Side-chain swaps in a minibinder against a DUF6150 family protein

The target was a DUF6150 family protein from Betaproteobacteria, and the sequence used may represent just one of its domains.

Target sequence: MTIVYQISNPGDAQLRVALVDRGMADLLVYRTSSRGMASRDSVWYITRDRQEAGVRVCFVSLGMAQLRIAFVSTYGEAGWQNPQLRHARML

Starting design, a minibinder of 69 residues: NKKNKKKLKKLIKEFLKLEKKYGPLAAEVKAQMIMLVALFNKADDDEIEEIILEAFKNVLQQFKEKKAQ

Predicted complex (target, then binder):
């Protein structure tokens, strides 16, 4: 389950992410309003409740980022664009 | 939304001050800031806008901390 809590301190983040244009992204992310749909690395439910979260993410500069993402508007668009990073177990 | 657009304008003003102060040294973040503005203008829901604003703010703060050292 990819349930994300957004934090502002990169030192406390489990994953540091840069928000980029889709052509630069390692992962295309579909944001869901339904926790049940958040079963894949590429489908995120973003929560305002820290206790609910499975992963704490900080949006950072490109130089600090472990992963580059872009949000997409449909479930079918979501997916890994860099398959080697999929195997790095970031999510 | 009108509230988030005002927040973005404030963050852009903050970046322009940093660009004026640091000149070419701010180039490392300028392209990312321009991209974040473009992404904000394309966003079609408030949550995406808020995420982009937080990213913009974080990138500015990280740059300021790096240059204060």
């Amino acid at each position: 389950m990819t349930i994300v809590y957004q934090i502002s301190n990169p030192g406390d983040a489990q994953l540091r992410v840069a928000l980029v244009d889709r052509g630069m992204a390692d992962l295309l992310v579909y944001r869901t309003s339904s926790r049940g749909m958040a079963s894949r690395d590429s489908v995120w439910y973003i929560t305002r409740d820290r206790q609910e979260a499975g992963v704490r993410v900080c949006f950072v500069s490109l130089g600090m980022a472990q992963l580059r993402i872009a949000f997409v508007s449909t479930y079918g668009e979501a997916g890994w664009q860099n398959p080697q990073l999929r195997h790095a177990r970031m999510l | 939304n009108k509230k988030n657009k005002k927040k973005l304008k404030k963050l852009i003003k903050e970046f322009l001050k940093l660009e004026k102060k640091y000149g070419p040294l701010a180039a490392e973040v300028k392209a990312q800031m321009i991209m974040l503005v473009a992404l904000f203008n394309k966003a079609d829901d408030d949550e995406i806008e808020e995420i982009i604003l937080e990213a913009f703010k974080n990138v500015l703060q990280q740059f300021k901390e790096k240059k204060a050292q």

The site on the target combined hydrophobic strand residues (L19, F59 and F71), a loop offering backbone hydrogen bonds around V60 and S61, and two arginines, R31 and R48. The binder met it with helices 2 and 3 and the loop between them.

Every structure and outcome below reflects how a structure prediction model saw the interface, and none was measured in a laboratory. Each trial made one or two swaps in the best design so far, called the template, and was compared with it.

Trial 1. Q32H in helix 2 and D45E in the binder's loop were together predicted to impair binding greatly. In the template, Q32 hydrogen-bonded to the backbone of target V60 and L62, while D45 formed a salt bridge with target R31. The variant could not be placed reliably, so its contacts were unknown, and this trial alone could not separate the swaps.

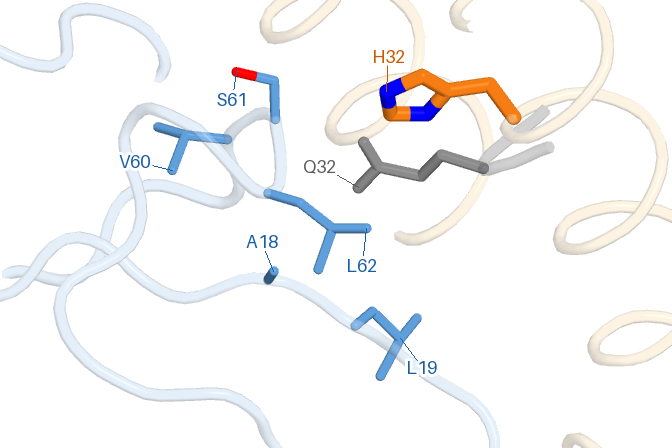
Q32H overlaid on the template's pose near target V60, S61 and L62, with the old side chain gray, the new one orange and target residues blue. Here and below, any dashes link polar atoms that lie close in one sampled model; the description keeps to bonds found in a majority of the models.

Trial 2. N58I, in helix 3, left predicted binding about the same, and the template was retained. The asparagine had touched target S8 and hydrogen-bonded to the backbone of F59. Isoleucine lost that bond but lay against target S8 and C58, so added nonpolar contact may have offset the loss.

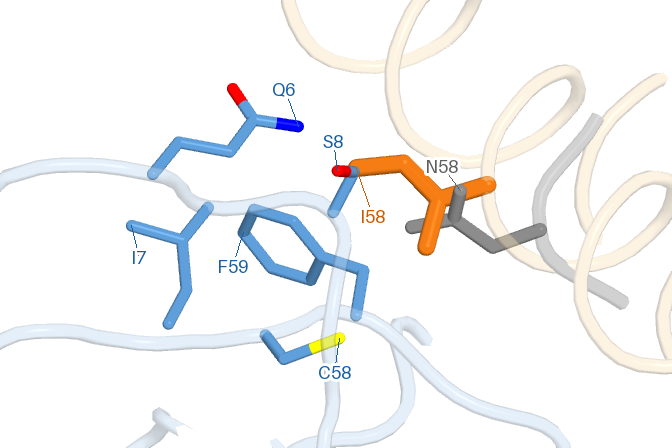
N58I beside target S8, C58 and F59.

Trial 3. Pairing L36G in helix 2 with E50S in helix 3 was predicted to impair binding severely. L36 had rested on target L19, and E50 had formed a salt bridge with target R48. No dependable complex emerged. Glycine removes the side chain and tends to destabilize helices, while serine removes the charge, so either could have been responsible.

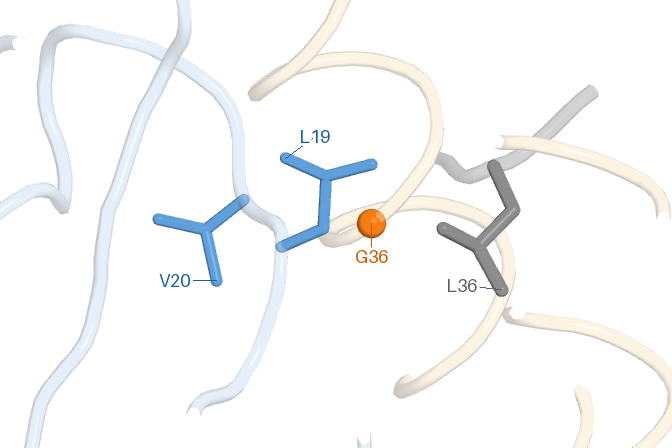
L36G overlaid on the template's pose near target L19 and V20.

Trial 4. V59T, in helix 3, made no appreciable difference to predicted binding and was not kept. Threonine resembles valine in shape and touched target S61 just as valine had, suggesting that a hydroxyl was tolerable here. Elsewhere, binder E54 and Q62 gained hydrogen bonds to target S8 and S61, respectively, while binder A55 lost contact with target F59.

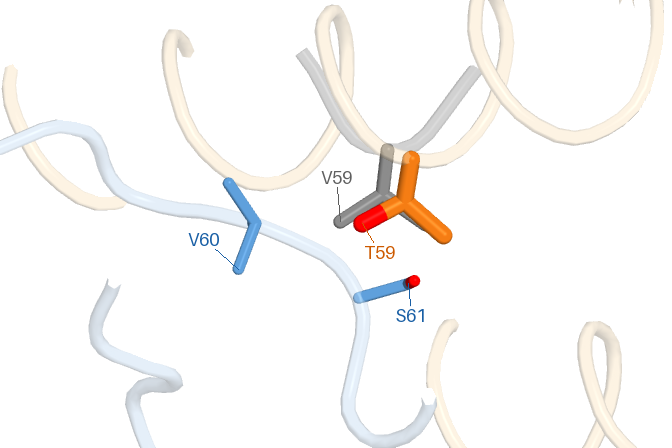
V59T beside target V60 and S61.

Trial 5. On its own, E47M in helix 3 was predicted to impair binding greatly. The glutamate had both lain against target R31 and formed a salt bridge with it. Methionine offers a long side chain without the charge, so the lost attraction was a likely cause, although the variant's placement was too uncertain to inspect.

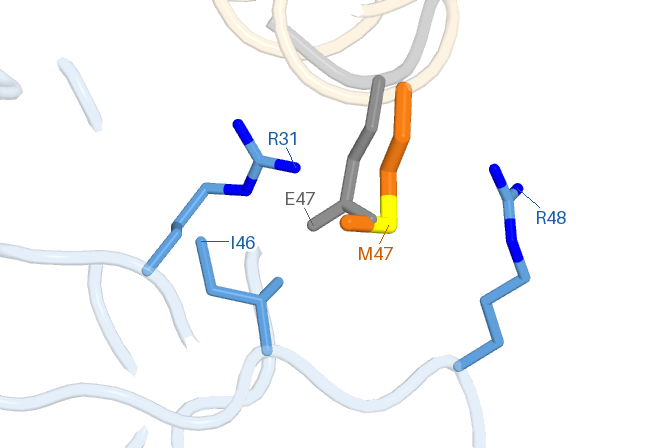
E47M overlaid on the template's pose near target R31, I46 and R48.

Trial 6. D45E, now tried alone, was predicted to impair binding severely. Glutamate retains the charge with which D45 paired with target R31, yet the model found no convincing arrangement for the complex. The binder's loop may have needed the shorter reach or backbone preferences of aspartate. This swap was enough to account for trial 1, leaving the effect of Q32H unknown.

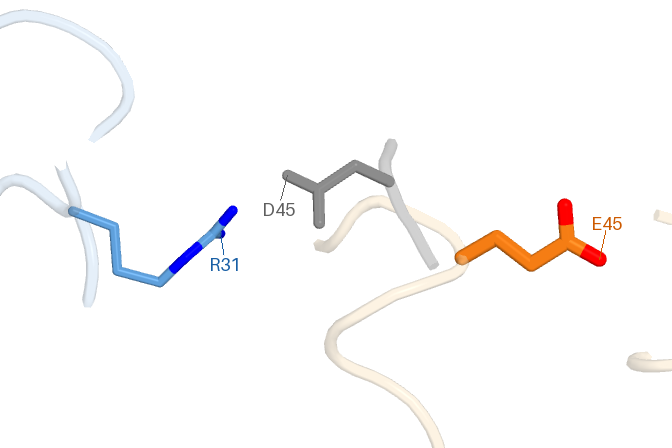
D45E overlaid on the template's pose near target R31.

Trial 7. L36G returned alongside E54R in helix 3, and the pair was predicted to impair binding greatly. The template's L36 and E54 had touched target L19 and Q6, respectively, but the variant gave no trustworthy contacts to compare. Both trials containing L36G had now fared badly, which cast suspicion on the glycine without isolating it.

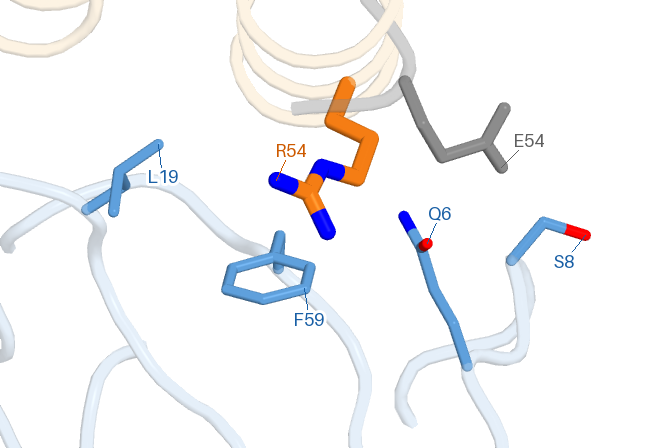
E54R overlaid on the template's pose near target Q6, S8 and F59.

Trial 8. With L39K in helix 2 and Q62F in helix 3, predicted binding was severely impaired. L39 had covered target L19 and V20, while Q62 had touched target V60 and M64 and hydrogen-bonded to the backbone of S61. The variant's position was unresolved. A charge beside a hydrophobic patch and a ring unable to replace the hydrogen bond were both plausible causes.

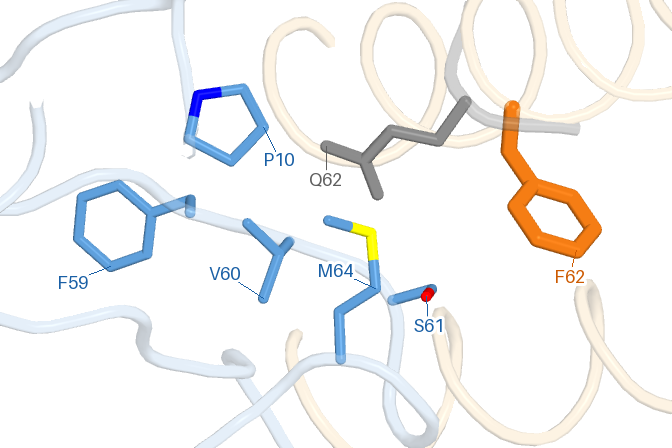
Q62F overlaid on the template's pose near target V60, S61 and M64.

Trial 9. E47K and N58F together were predicted to impair binding greatly. K47 still lay against target R31, but it lost the salt bridge and brought a positive charge close to target R48. F58 reached target P10, V60 and M64 while giving up the backbone bond to F59. Charge reversal was an explanation consistent with trial 5, though the phenylalanine may have contributed.

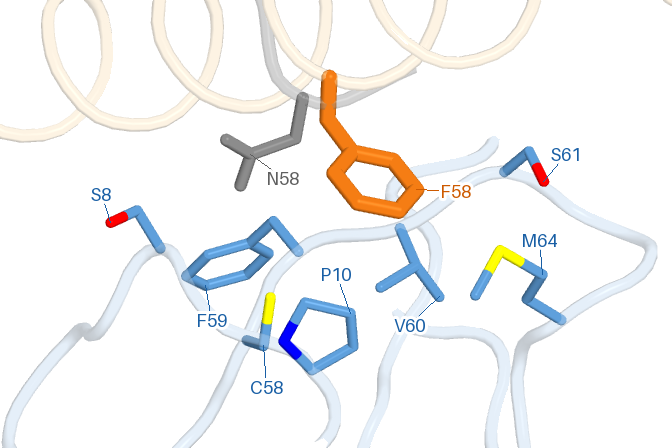
N58F among target P10, F59, V60 and M64.

Trial 10. The helix 3 swaps A55S and N58D were predicted to impair binding. Serine preserved alanine's contact with target F59 but put a polar group beside the aromatic ring. D58 only grazed target Q6, S8 and F59, and the backbone hydrogen bond disappeared, perhaps because aspartate lacks asparagine's donor group. N58I had lost that bond without a net penalty, so the added charge or polarity may have mattered more.

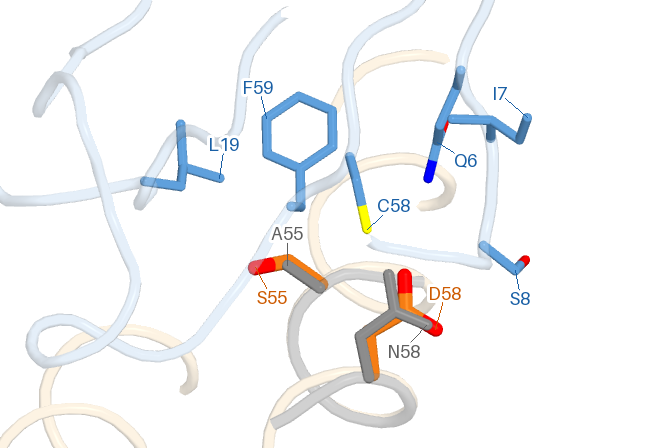
N58D and A55S near target Q6, S8 and F59.

Trial 11. Combining I48E and A55Y, both in helix 3, was predicted to impair binding severely. E48 kept isoleucine's contact with target R31 and added a salt bridge to it, as well as contact with F71. Y55 extended beyond target F59 to L19 and V60, hydrogen-bonding to the V60 backbone. These gains did not explain the outcome. Binder M35, V59 and Q62 all lost contacts, however, suggesting that the large ring or the new charge had shifted the fit.

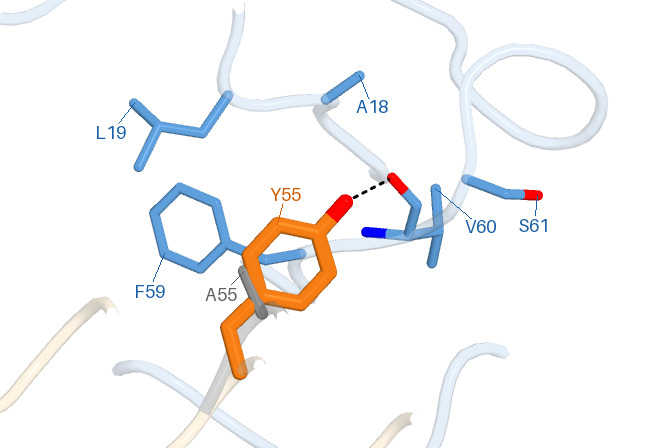
A55Y among target L19, F59 and V60.

Trial 12. For I51K with Q62A, both in helix 3, the prediction was a large impairment of binding. I51 had sat against the rings of target F59 and F71, a poor setting for a charged lysine. Alanine at binder position 62 could not reproduce glutamine's hydrogen bond to the backbone of target S61. With no reliable model of the complex, both explanations stayed open.

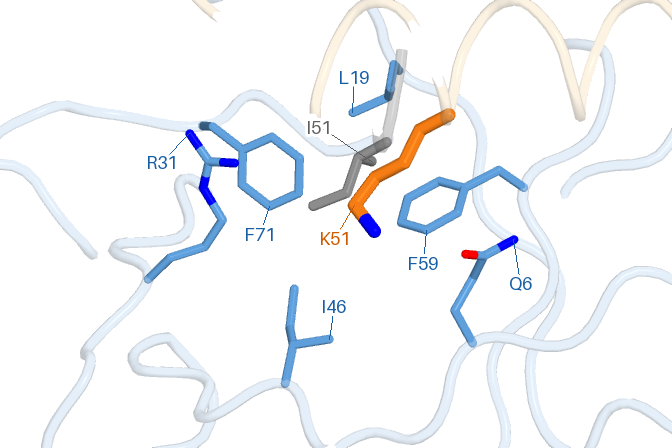
I51K overlaid on the template's pose near target F59 and F71.

Trial 13. L36F and A55M were jointly predicted to impair binding greatly. Whereas leucine had rested on target L19, F36 found no consistent partner. M55 kept the contact with target F59 and also reached A18 and L19. Meanwhile, binder M35 lost target D21 and M24, and binder E50 lost its salt bridge to target R48. As in trial 11, extra bulk may have disturbed the surrounding interface.

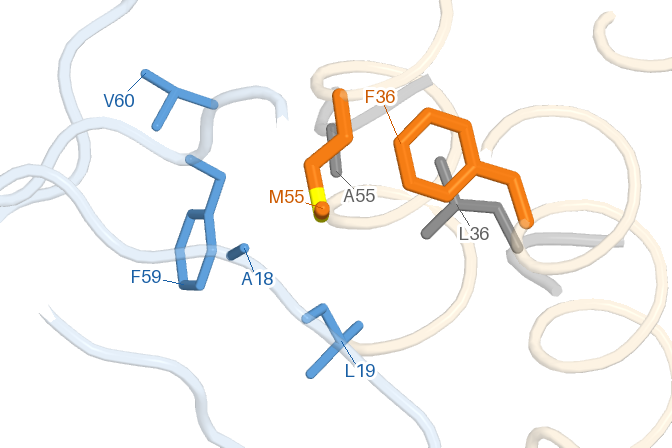
A55M and L36F near target A18, L19 and F59.

Trial 14. Q32V combined with E47D was predicted to impair binding. Valine still touched target S61 but could not make glutamine's hydrogen bonds to the backbone of V60 and L62. D47 preserved both the contact and the salt bridge with target R31. The missing backbone bonds were therefore the more evident explanation, although neither swap was isolated and other contacts also shifted.

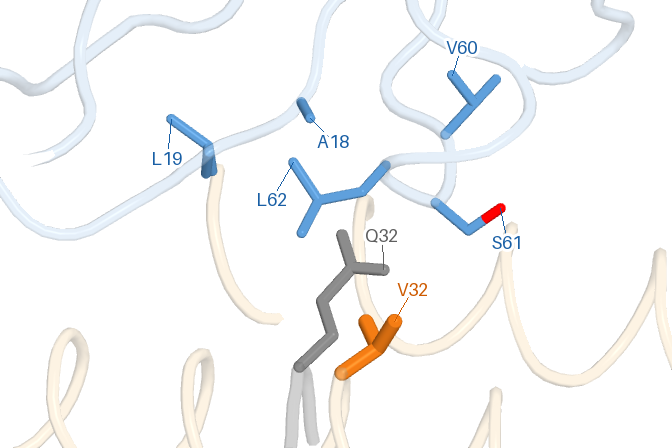
Q32V beside target V60, S61 and L62.

Trial 15. Introducing L36W and E47H impaired predicted binding. W36 exchanged leucine's packing against target L19 for a hydrogen bond to its backbone, and leaned on target V60 and S61. Binder Q62 lost its hold on those same loop residues. H47 touched target R31 and I46, with a hydrogen bond to R31 replacing the salt bridge. That remaining polar link might explain why the setback was smaller than with E47M.

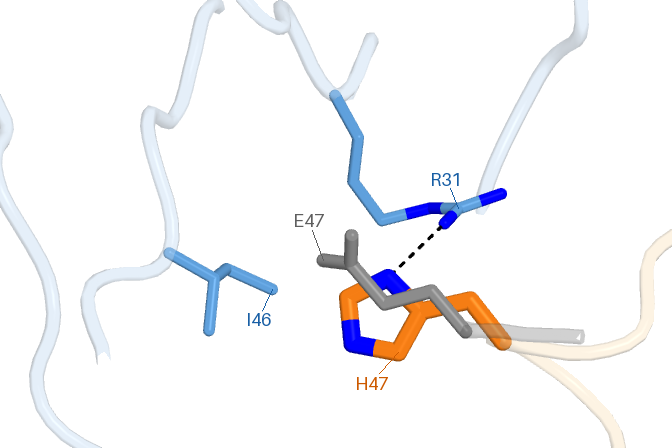
E47H beside target R31 and I46.

Trial 16. I48V was predicted to improve binding, and the variant became the template. Isoleucine had packed against target R31, whereas valine, one carbon smaller, only brushed it. No new contact accounted for the gain. One possibility was that trimming the side chain left the arginine more room to settle beside binder D45 and E47.

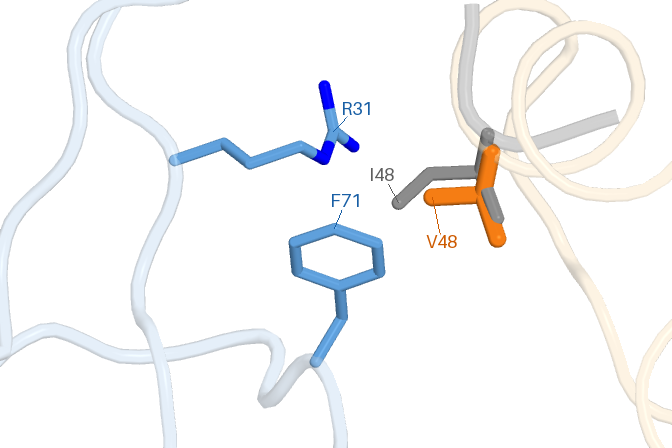
I48V near target R31 and F71.

Trial 17. Added to the template carrying V48, L39I in helix 2 and I52T in helix 3 were predicted to improve binding, and both were kept. I39 preserved leucine's contacts with target L19 and V20. T52 rested against target L19, which I52 had scarcely reached in this template. The pair may have fitted this hydrophobic patch more neatly, but neither swap could be credited separately.

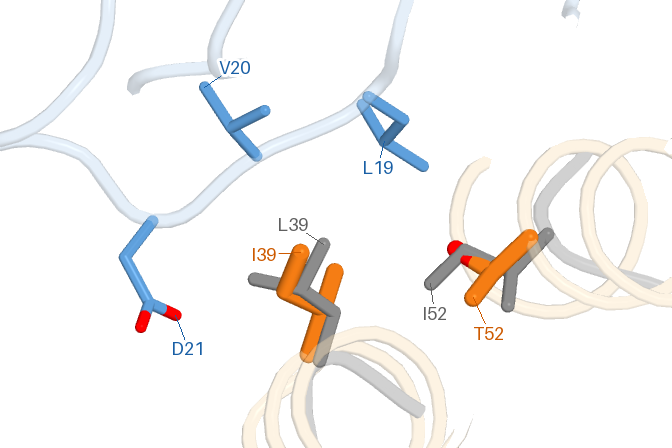
L39I and I52T near target L19, V20 and D21.

The best design overall came from trial 17 and carried L39I, I48V and I52T. Together these swaps were predicted to improve binding greatly over the starting design, and the interface was modelled with confidence.

Final sequence: NKKNKKKLKKLIKEFLKLEKKYGPLAAEVKAQMIMLVAIFNKADDDEVEEITLEAFKNVLQQFKEKKAQ

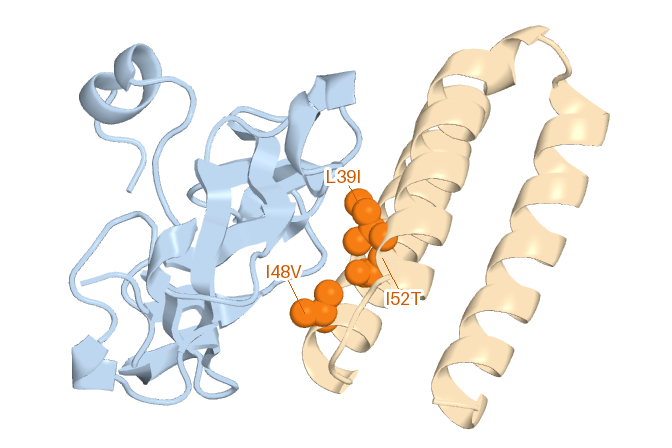
The whole final complex, with the target pale blue, the binder pale orange and the side chains changed by L39I, I48V and I52T shown as orange spheres.

For this target, the predictions favored a binder with closely fitted, mostly nonpolar side chains of modest size over the hydrophobic patch. Binder M35, L36 and I39 covered the region around target L19 and V20, joined by the small polar T52, while binder I51 met target F59 and F71 and binder A55 lay against target F59. Beside target R31, the predictions favored acidic binder residues, specifically aspartate at 45 and glutamate at 47, with a compact valine at 48. Binder Q32, N58 and Q62 supplied amide hydrogen bonds to the target backbone from F59 to L62, although position 58 also tolerated isoleucine, and neighboring binder position 59 accepted valine or threonine.

The clearest changes to avoid in the binder were lengthening D45 and removing the charge of E47. Paired swaps also argued, less directly, against glycine or aromatic rings at 36, lysine at 39 or 51, bulky residues at 55, and loss of the glutamines at 32 and 62. Larger side chains often gained contacts in variants whose predicted binding fell, and the predictions instead favored small adjustments of shape that preserved the salt bridges to target R31 and the hydrogen bonds to the target backbone.